# Designing a minibinder for a MerR family regulator

A phenylalanine on one of the target's helices marks this site, with cysteines, prolines and a valine nearby and glutamines and glutamates around them. The target is a MerR family transcriptional regulator from Actinomycetes, possibly one domain of the full protein.

Target sequence: MLIGELSRRTGVNAHQLRYYEAQGLLEPDRGTSGYREYAHDDIVTVAQIRKLLDAGLSTQEIGFILPCATGADPELVPCPELLDTLRARLHGLDRHIDTLTRSRQALHDYLDATQRRVPPSGGGWADGHRIRRPGAGRPGGRQLP

Starting design, a 68-residue minibinder: MNFSEKELVKILKILLHFTREGNLKIAKRYYKIAKRYVARHKNPEIREFYREAKREFKEAKRRARRRR

Predicted complex (target, then binder):
Amino acid sequence: MLIGELSRRTGVNAHQLRYYEAQGLLEPDRGTSGYREYAHDDIVTVAQIRKLLDAGLSTQEIGFILPCATGADPELVPCPELLDTLRARLHGLDRHIDTLTRSRQALHDYLDATQRRVPPSGGGWADGHRIRRPGAGRPGGRQLP
Amino acid sequence: MNFSEKELVKILKILLHFTREGNLKIAKRYYKIAKRYVARHKNPEIREFYREAKREFKEAKRRARRRR
């Protein structure tokens, strides 16, 4: 089938399909007319590329994984190098989640501490001076550097 | 697409794994990738690893044909 039919059958626009080919993820034949000809199996291949992208894999990582795919399901034929690749990607995601969690907590602590310094409505800001009163204790706050 | 040397070694290890397991359908897919990106690679150690993996794959294919 030509790229237009593959695009209609998969819901992936022709520019993205050409990008997948440029990345080595699709290998269409050239017909006698010189146009790209895609096999029926390329519909399944495109579906797998989409699922792996949705799982957060790069096109390069997909290049390692895609030949082990056995249809449209997320099931892959296992091998040690494939499993190590998936585990490394999961480990990288876990580190990123930890970093974002710490960043979120730090921002929350700053917001909480700053909110405690907001004057009551109609106070403090109207005279143009900021006056901090010593001895206003804070029970149990986290202080960040 | 340009693979790093580390990635090319990974492709060859996967090719060997499926060759030795007898999964020649999947091994053939990785052989095609290796032939495209590794056979002409500048690093002679990587080219030699490719030749070793290719030899094992071709031998496994010959054995599979004799059993048919």
């Amino acid at each position: 089938m030509l790229i237009g039919e593959l695009s209609r059958r998969t819901g992936v626009n022709a520019h993205q399909l050409r990008y997948y080919e440029a990345q080595g993820l699709l290998e269409p034949d050239r017909g006698t007319s010189g146009y790209r000809e895609y096999a029926h199996d390329d519909i399944v291949t495109v579906a797998q590329i989409r699922k792996l992208l949705d799982a957060g894999l790069s096109t390069q990582e997909i290049g390692f994984i895609l030949p082990c795919a056995t249809g449209a399901d997320p099931e892959l034929v296992p091998c040690p190098e494939l499993l190590d690749t998936l585990r490394a990607r999961l480990h990288g995601l876990d580190r990123h989640i930890d970093t974002l969690t710490r960043s979120r907590q730090a921002l929350h602590d700053y917001l909480d501490a700053t909110q405690r310094r907001v004057p009551p409505s109609g106070g403090g800001w109207a005279d143009g001076h900021r006056i901090r009163r010593p001895g206003a204790g804070r029970p149990g706050g986290r202080q960040l550097p | 697409m340009n693979f790093s040397e580390k990635e090319l070694v990974k492709i060859l290890k996967i090719l060997l794994h499926f060759t030795r397991e007898g999964n020649l359908k999947i091994a053939k897919r990785y052989y095609k990738i290796a032939k495209r990106y590794v056979a002409r690679h500048k690093n002679p150690e990587i080219r030699e690893f490719y030749r070793e993996a290719k030899r094992e794959f071709k031998e496994a294919k010959r054995r599979a044909r004799r059993r048919r």

All structures and binding effects described here come from evaluating computer-modelled interfaces, and none was measured. Each step makes one or more swaps in the baseline, meaning the best binder design so far.

## Polar side chains on the binder's helices

Problem: In step 1, binder E7 hydrogen-bonds to target Q60 and rests against both Q60 and F64. What does the shortening swap E7D do?

Solution: Predicted binding is about the same, and the baseline stays. D7 still touches target F64 but no longer reaches Q60, which suggests that this hydrogen bond adds little.

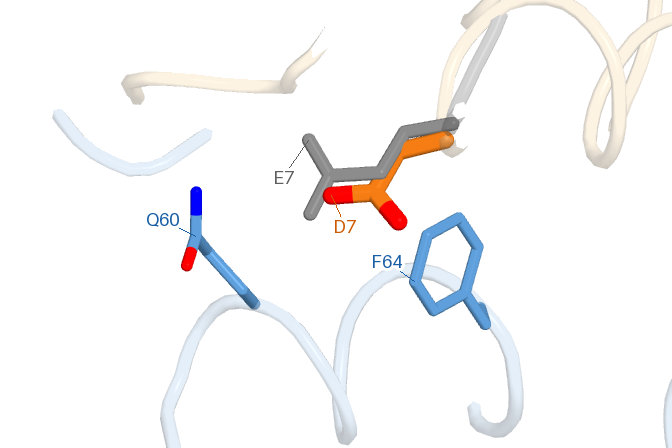
E7D beside target Q60 and F64, with the old side chain in gray, the new one in orange and target residues in blue. In every panel, a dashed line is a polar contact in that particular model; a bond that most other predictions lack is treated as absent in the text.

Problem: Binder K13 lies against target E81. How does step 2, K13N, fare without the positive charge?

Solution: The calculation has no clear preference, so K13 is kept. N13 also touches target E81, so this contact apparently does not depend on opposite charges.

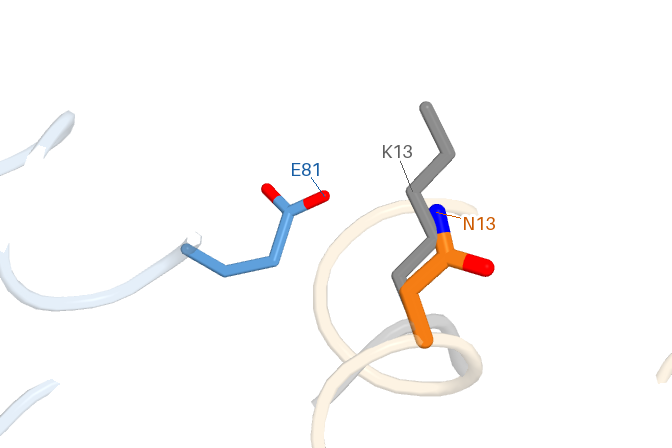
K13N next to target E81.

Problem: On the binder's second helix, R29 leans on target P67 and hydrogen-bonds to its backbone. What follows from R29Y in step 3?

Solution: The swap is predicted to weaken binding and is dropped. The variant cannot be placed reliably, so its contacts are unknown. A flexible arginine may fit beside the proline more easily than a stiff ring.

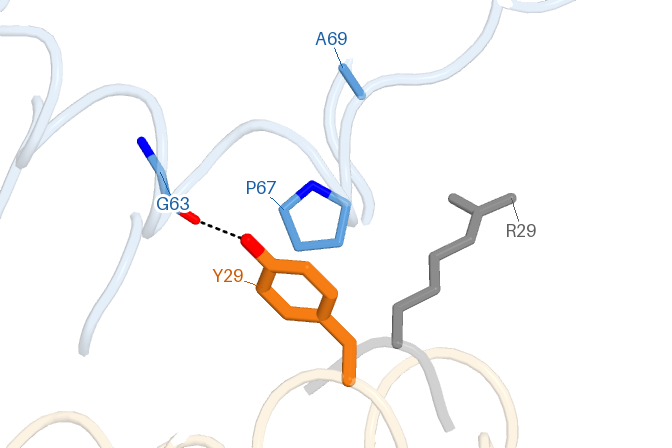
R29Y with target G63, P67 and A69.

## The cysteine patch and its surroundings

Problem: F18, on the binder's first helix, covers a patch formed by target C68, V77 and C79. What happens with F18D in step 4?

Solution: It is strongly disfavored by the calculation, and F18 stays. No dependable model of the complex emerges. Aspartate probably leaves much of this nonpolar patch uncovered while bringing in a charge that is costly to take out of water.

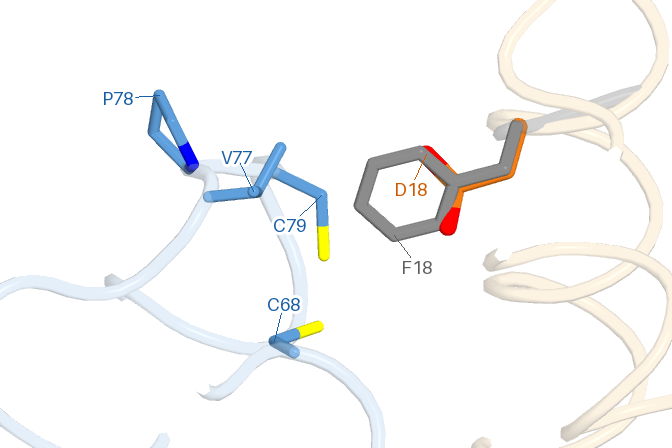
F18D against target C68, V77, P78 and C79.

Problem: Binder F3, in the N-terminal loop, and E7 both touch target Q60 and F64, with E7 hydrogen-bonding to Q60. What does F3L+E7P do in step 5?

Solution: Predicted binding hardly moves, and neither swap is adopted. L3 has no lasting contact, P7 touches only target F64, and binder M1 loses target Q23. The lost contacts seem dispensable here, and proline may be tolerated because it sits near the start of the helix.

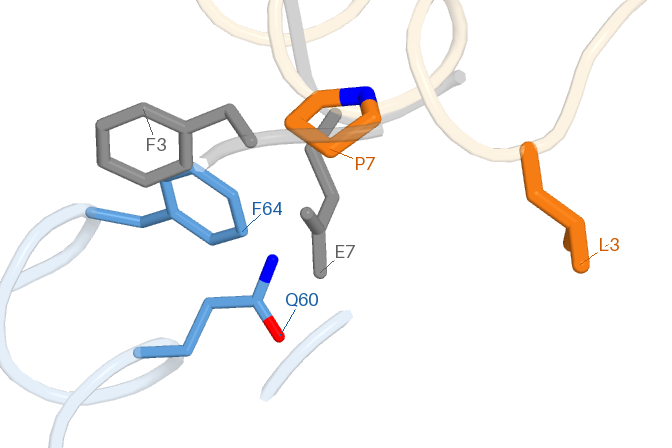
F3L+E7P near target Q60 and F64.

Problem: Binder K10 only grazes target F64, E81 and T85, while binder R29 touches target P67 and bonds to its backbone. How does K10E+R29K fare in step 6?

Solution: The pair is predicted to diminish binding and is set aside. Its placement on the target is uncertain. E10 might repel target E81, or K29 might replace arginine poorly, but the effects cannot be separated.

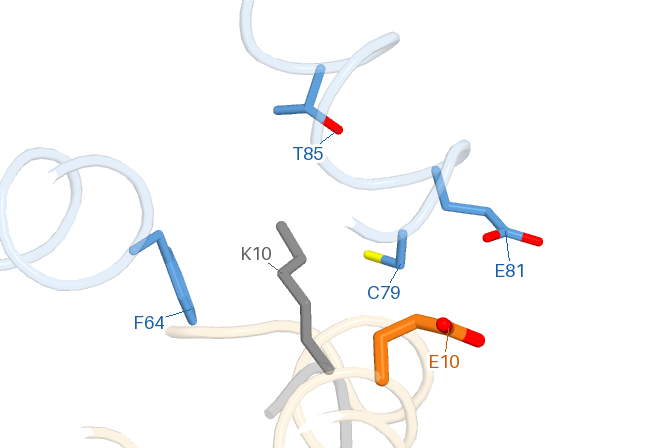
K10E among target F64, C79, E81 and T85.

Problem: Step 7 is F3Y+H17Y. Binder F3 contacts target Q60 and F64, and H17, on the binder's first helix, contacts target C79 and P80. What do tyrosines do here?

Solution: Together they are predicted to strengthen binding, and this design becomes the baseline. Y3 touches target F64, while Y17 keeps C79 and P80. Aromatic rings often stack well on proline, so the larger ring at 17 may help, although neither swap is tested alone.

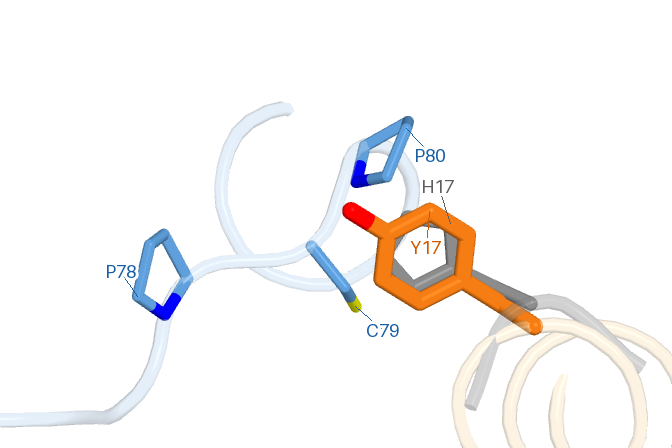
H17Y beside target P78, C79 and P80.

Problem: From the second helix, binder I26 meets target C68 and V77. What is the effect of I26E in step 8?

Solution: The swap is predicted to weaken binding greatly, so I26 remains. The model settles on no trustworthy arrangement. As with F18D, the likely cause is a carboxylate facing nonpolar surface with nothing to balance its charge.

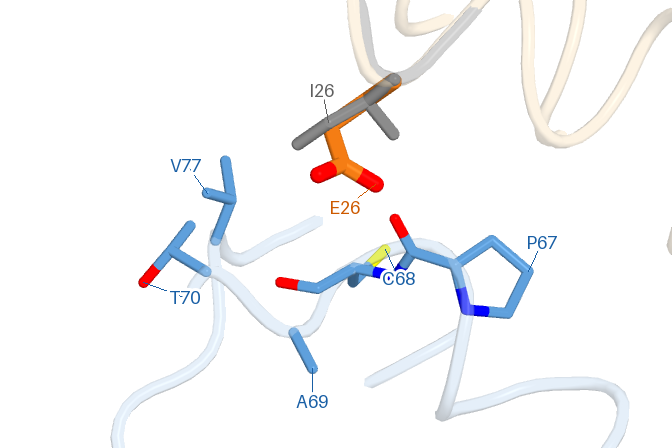
I26E with target P67, C68, A69, T70 and V77.

## The binder's aromatic side chains

Problem: Binder Y17 lies on target C79 and P80. Binder Y30 touches target P67 and C68 and hydrogen-bonds to the backbone of F64. What comes of Y17V+Y30W in step 9?

Solution: The calculation heavily disfavors the pair, and the baseline stands. The new contacts cannot be read with confidence. Valine may be too short to cover target P80, tryptophan may be too bulky beside P67, or both.

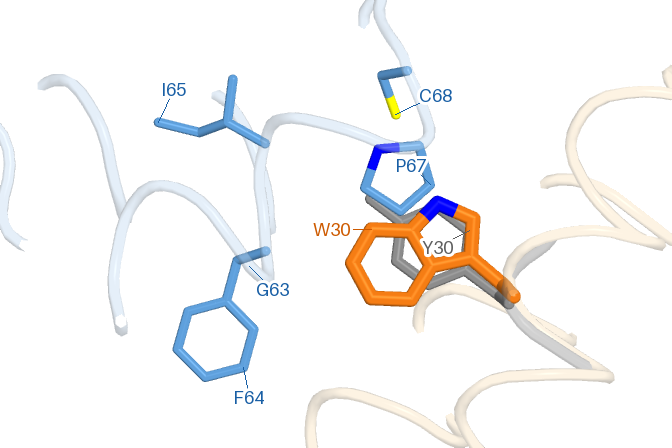
Y30W among target G63, F64, I65, P67 and C68.

Problem: Step 10 combines K13G+F18M. Binder K13 touches target E81, and binder F18 sits on target C68, V77 and C79. How does the design respond?

Solution: These swaps are predicted to diminish binding sharply and are discarded. No reliable complex results. Methionine is nonpolar but lacks the ring's broad face, and glycine tends to destabilize helices, so either could be responsible. The tolerance of asparagine at 13 need not extend to glycine.

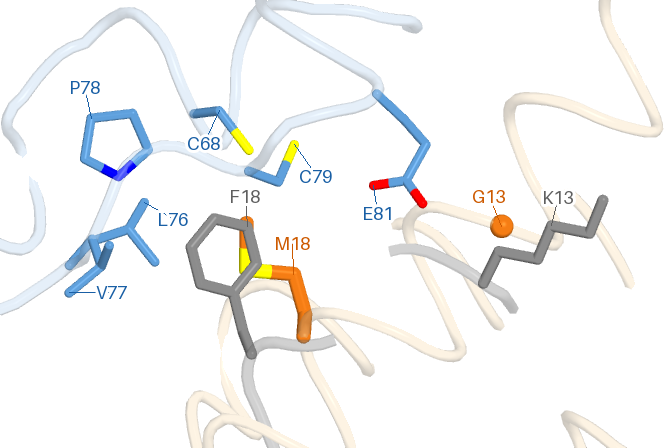
K13G+F18M with target C68, V77, C79 and E81.

Problem: Binder F18 covers target C68, V77 and C79, while binder Y30 meets target P67, C68 and the F64 backbone. What does F18H+Y30Q bring in step 11?

Solution: The combination is disfavored by the calculation and is not kept. Its binding geometry is unresolved. Both swaps put more polar side chains against largely nonpolar surface, a plausible cost that cannot be assigned to either one.

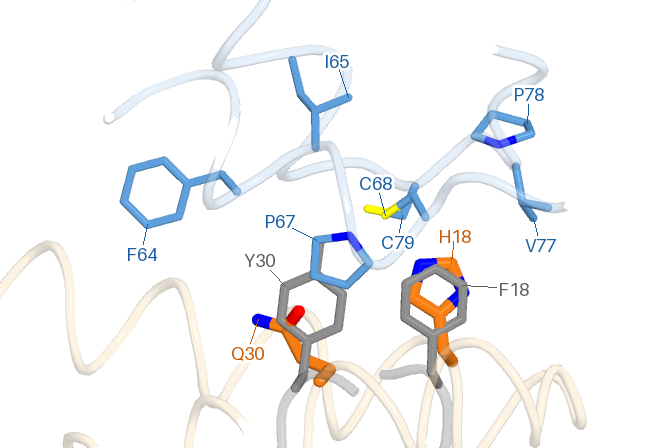
F18H+Y30Q facing target F64, P67, C68, V77 and C79.

Problem: In step 12, F18R replaces the binder ring on target C68, V77 and C79 with a long, positive side chain. What is the result?

Solution: Arginine is predicted to weaken binding severely, and F18 is retained. Again there is no dependable placement. With both aspartate and arginine faring badly on their own, the patch appears to prefer a nonpolar partner to a charge of either sign.

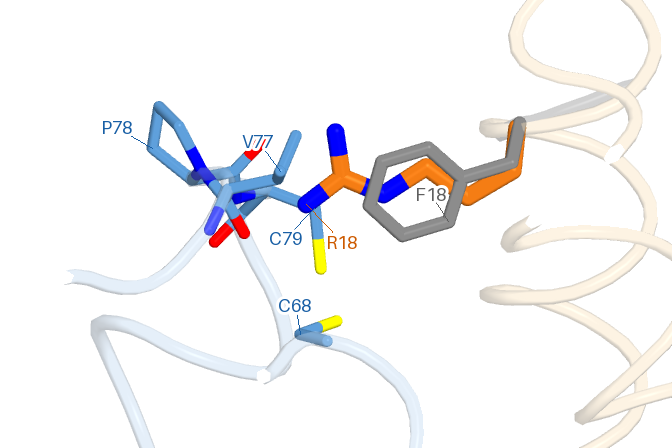
F18R against target C68, V77, P78 and C79.

Problem: Binder Y3 touches target F64, and binder Y17 touches target C79 and P80. What happens when step 13 exchanges both rings through Y3L+Y17M?

Solution: The pair is strongly disfavored by the calculation, so both tyrosines stay. The variant's contacts are uncertain. Leucine at 3 is tolerated in step 5, which casts suspicion on Y17M, though that comparison involves a different baseline and partner swap.

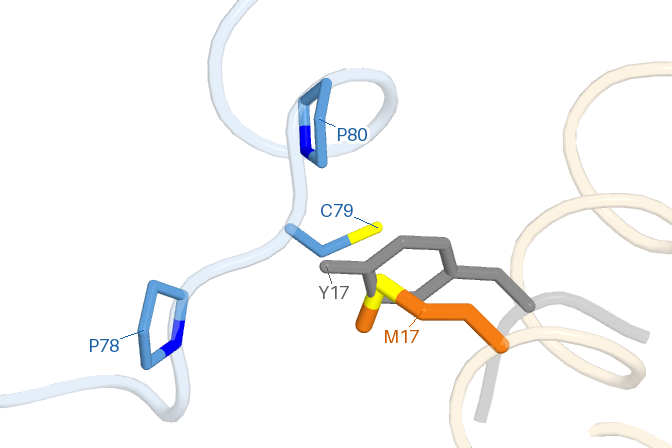
Y17M beside target P78, C79 and P80.

## Around target F64 and P67

Problem: In the present baseline, binder E7 touches target F64, and binder I14 touches target C79 and E81. How does E7P+I14V fare in step 14?

Solution: Predicted binding is essentially level, and the baseline is unchanged. P7 just brushes target Q60, V14 contacts target F64, C79 and E81, and binder K10 loses its hydrogen bond to target T85. Valine seems able to fill much the same nonpolar role as isoleucine.

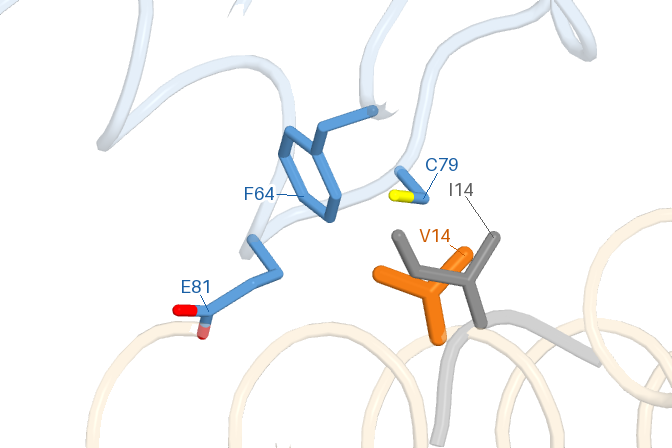
I14V with target F64, C79 and E81.

Problem: Binder Y30 hydrogen-bonds to the backbone of target F64 and rests on P67 and C68. What does Y30L do in step 15?

Solution: It is predicted to boost binding greatly and enters the baseline. L30 touches only target P67. Elsewhere, binder Y3 gains a hydrogen bond to the target Q60 backbone and binder I14 gains contact with target F64, while binder K10 loses F64 and binder R29 loses its bond to the P67 backbone.

Leucine's own contacts do not explain the gain. A compact, nonpolar residue well suited to a helix may let the whole binder settle more comfortably. That would fit the setbacks with bulky tryptophan and polar glutamine, although both come with other swaps.

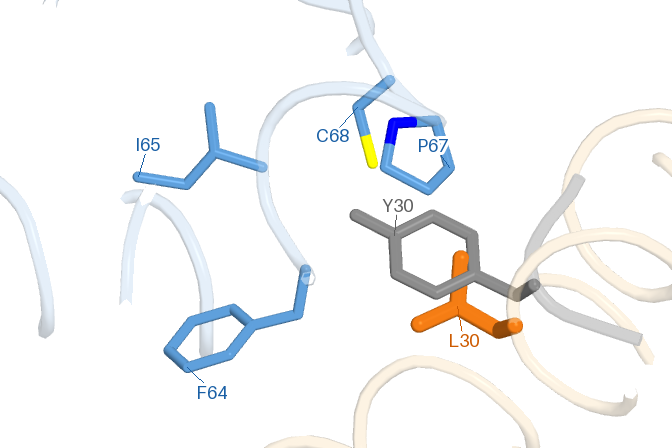
Y30L among target F64, I65, P67 and C68.

## The periphery and the binder's N-terminus

Problem: K32, on the binder's second helix, makes no stable contact with the target. What does K32R change in step 16?

Solution: The calculation rates it about even, and K32 stays. R32 also finds no steady partner. Binder R29 regains its bond to the target P67 backbone, while binder R36 loses its salt bridge to target E27. These shifts may cancel or may simply be small.

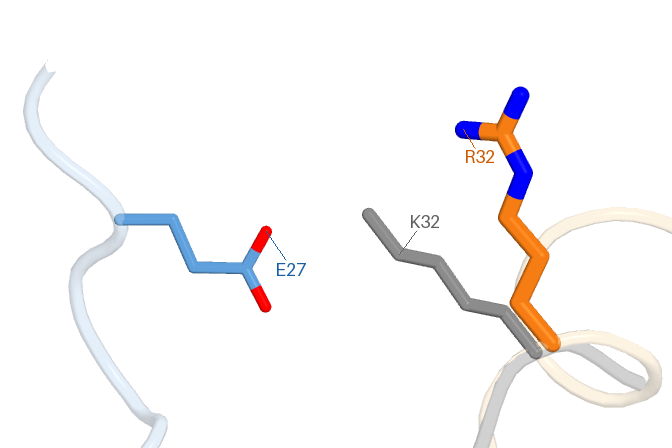
K32R with target E27.

Problem: Binder M1 lies against target Q23, T59 and Q60. What is the effect of M1R in step 17?

Solution: The swap is predicted to diminish binding and is left out. R1 touches target Q23 and hydrogen-bonds to its backbone but gives up T59 and Q60. Binder R29 also recovers its bond to target P67. Methionine's broader fit is probably worth more than these hydrogen bonds, which must compete with water.

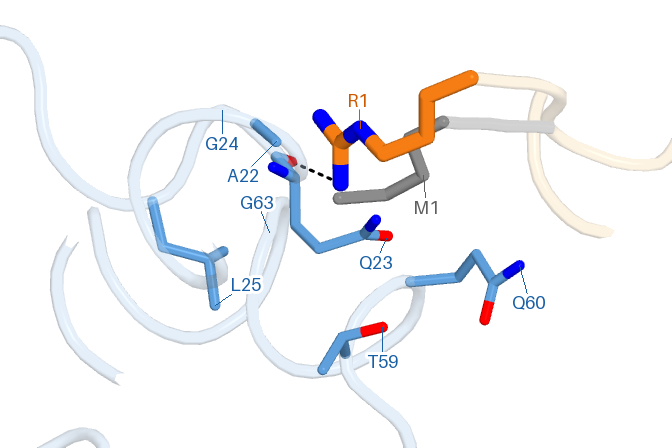
M1R near target Q23, L25, T59 and Q60.

Problem: E5, early in the binder's first helix, has no persistent contact with the target. How does E5D fare in step 18?

Solution: Predicted binding is much the same, and E5 is kept. D5 likewise has no steady contact, so shortening this side chain presumably leaves the interface undisturbed.

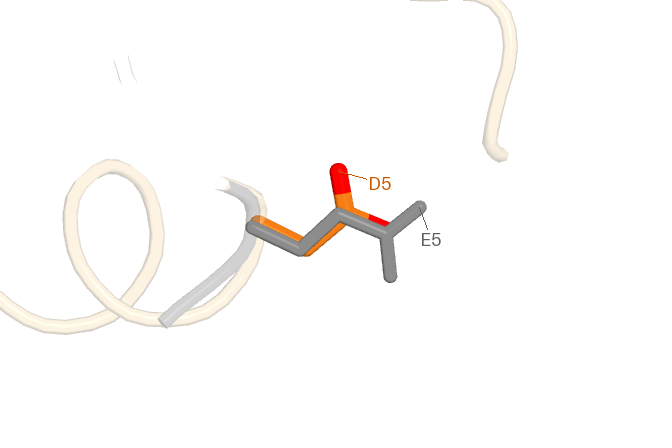
E5D on the binder, with no target residue close enough to be drawn.

## The whole interface

The best design carries F3Y+H17Y+Y30L. The calculation favors it strongly over the start and models its interface with confidence.

Final sequence: MNYSEKELVKILKILLYFTREGNLKIAKRLYKIAKRYVARHKNPEIREFYREAKREFKEAKRRARRRR

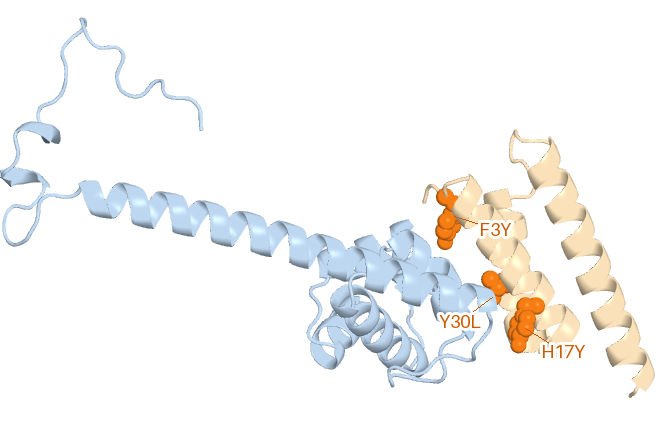
The final complex, with the target in pale blue, the binder in pale orange and the side chains changed by F3Y+H17Y+Y30L as orange spheres.

The predictions most clearly favor nonpolar cover for target C68, V77 and C79, supplied by binder F18 and I26. Charged replacements at either position are heavily disfavored, and no design lacking F18 matches its baseline. Next to this patch, an aromatic ring at binder position 17 appears to suit target C79 and P80, though that evidence comes entirely from paired swaps.

Against target P67, the predictions favor leucine at binder position 30, even at the cost of a hydrogen bond, and arginine over tyrosine at 29. Target F64 is surrounded by binder Y3, E7, I11 and I14, a mostly nonpolar setting, and methionine is preferred to arginine at binder position 1, beside target Q23, T59 and Q60. Binder positions 5, 7 and 32 accept the swaps tried, as do 13 with asparagine and 14 with valine.

The computed results argue against charging the cysteine patch, removing the rings at binder positions 17 and 18, or giving up a good side-chain fit merely to add a hydrogen bond.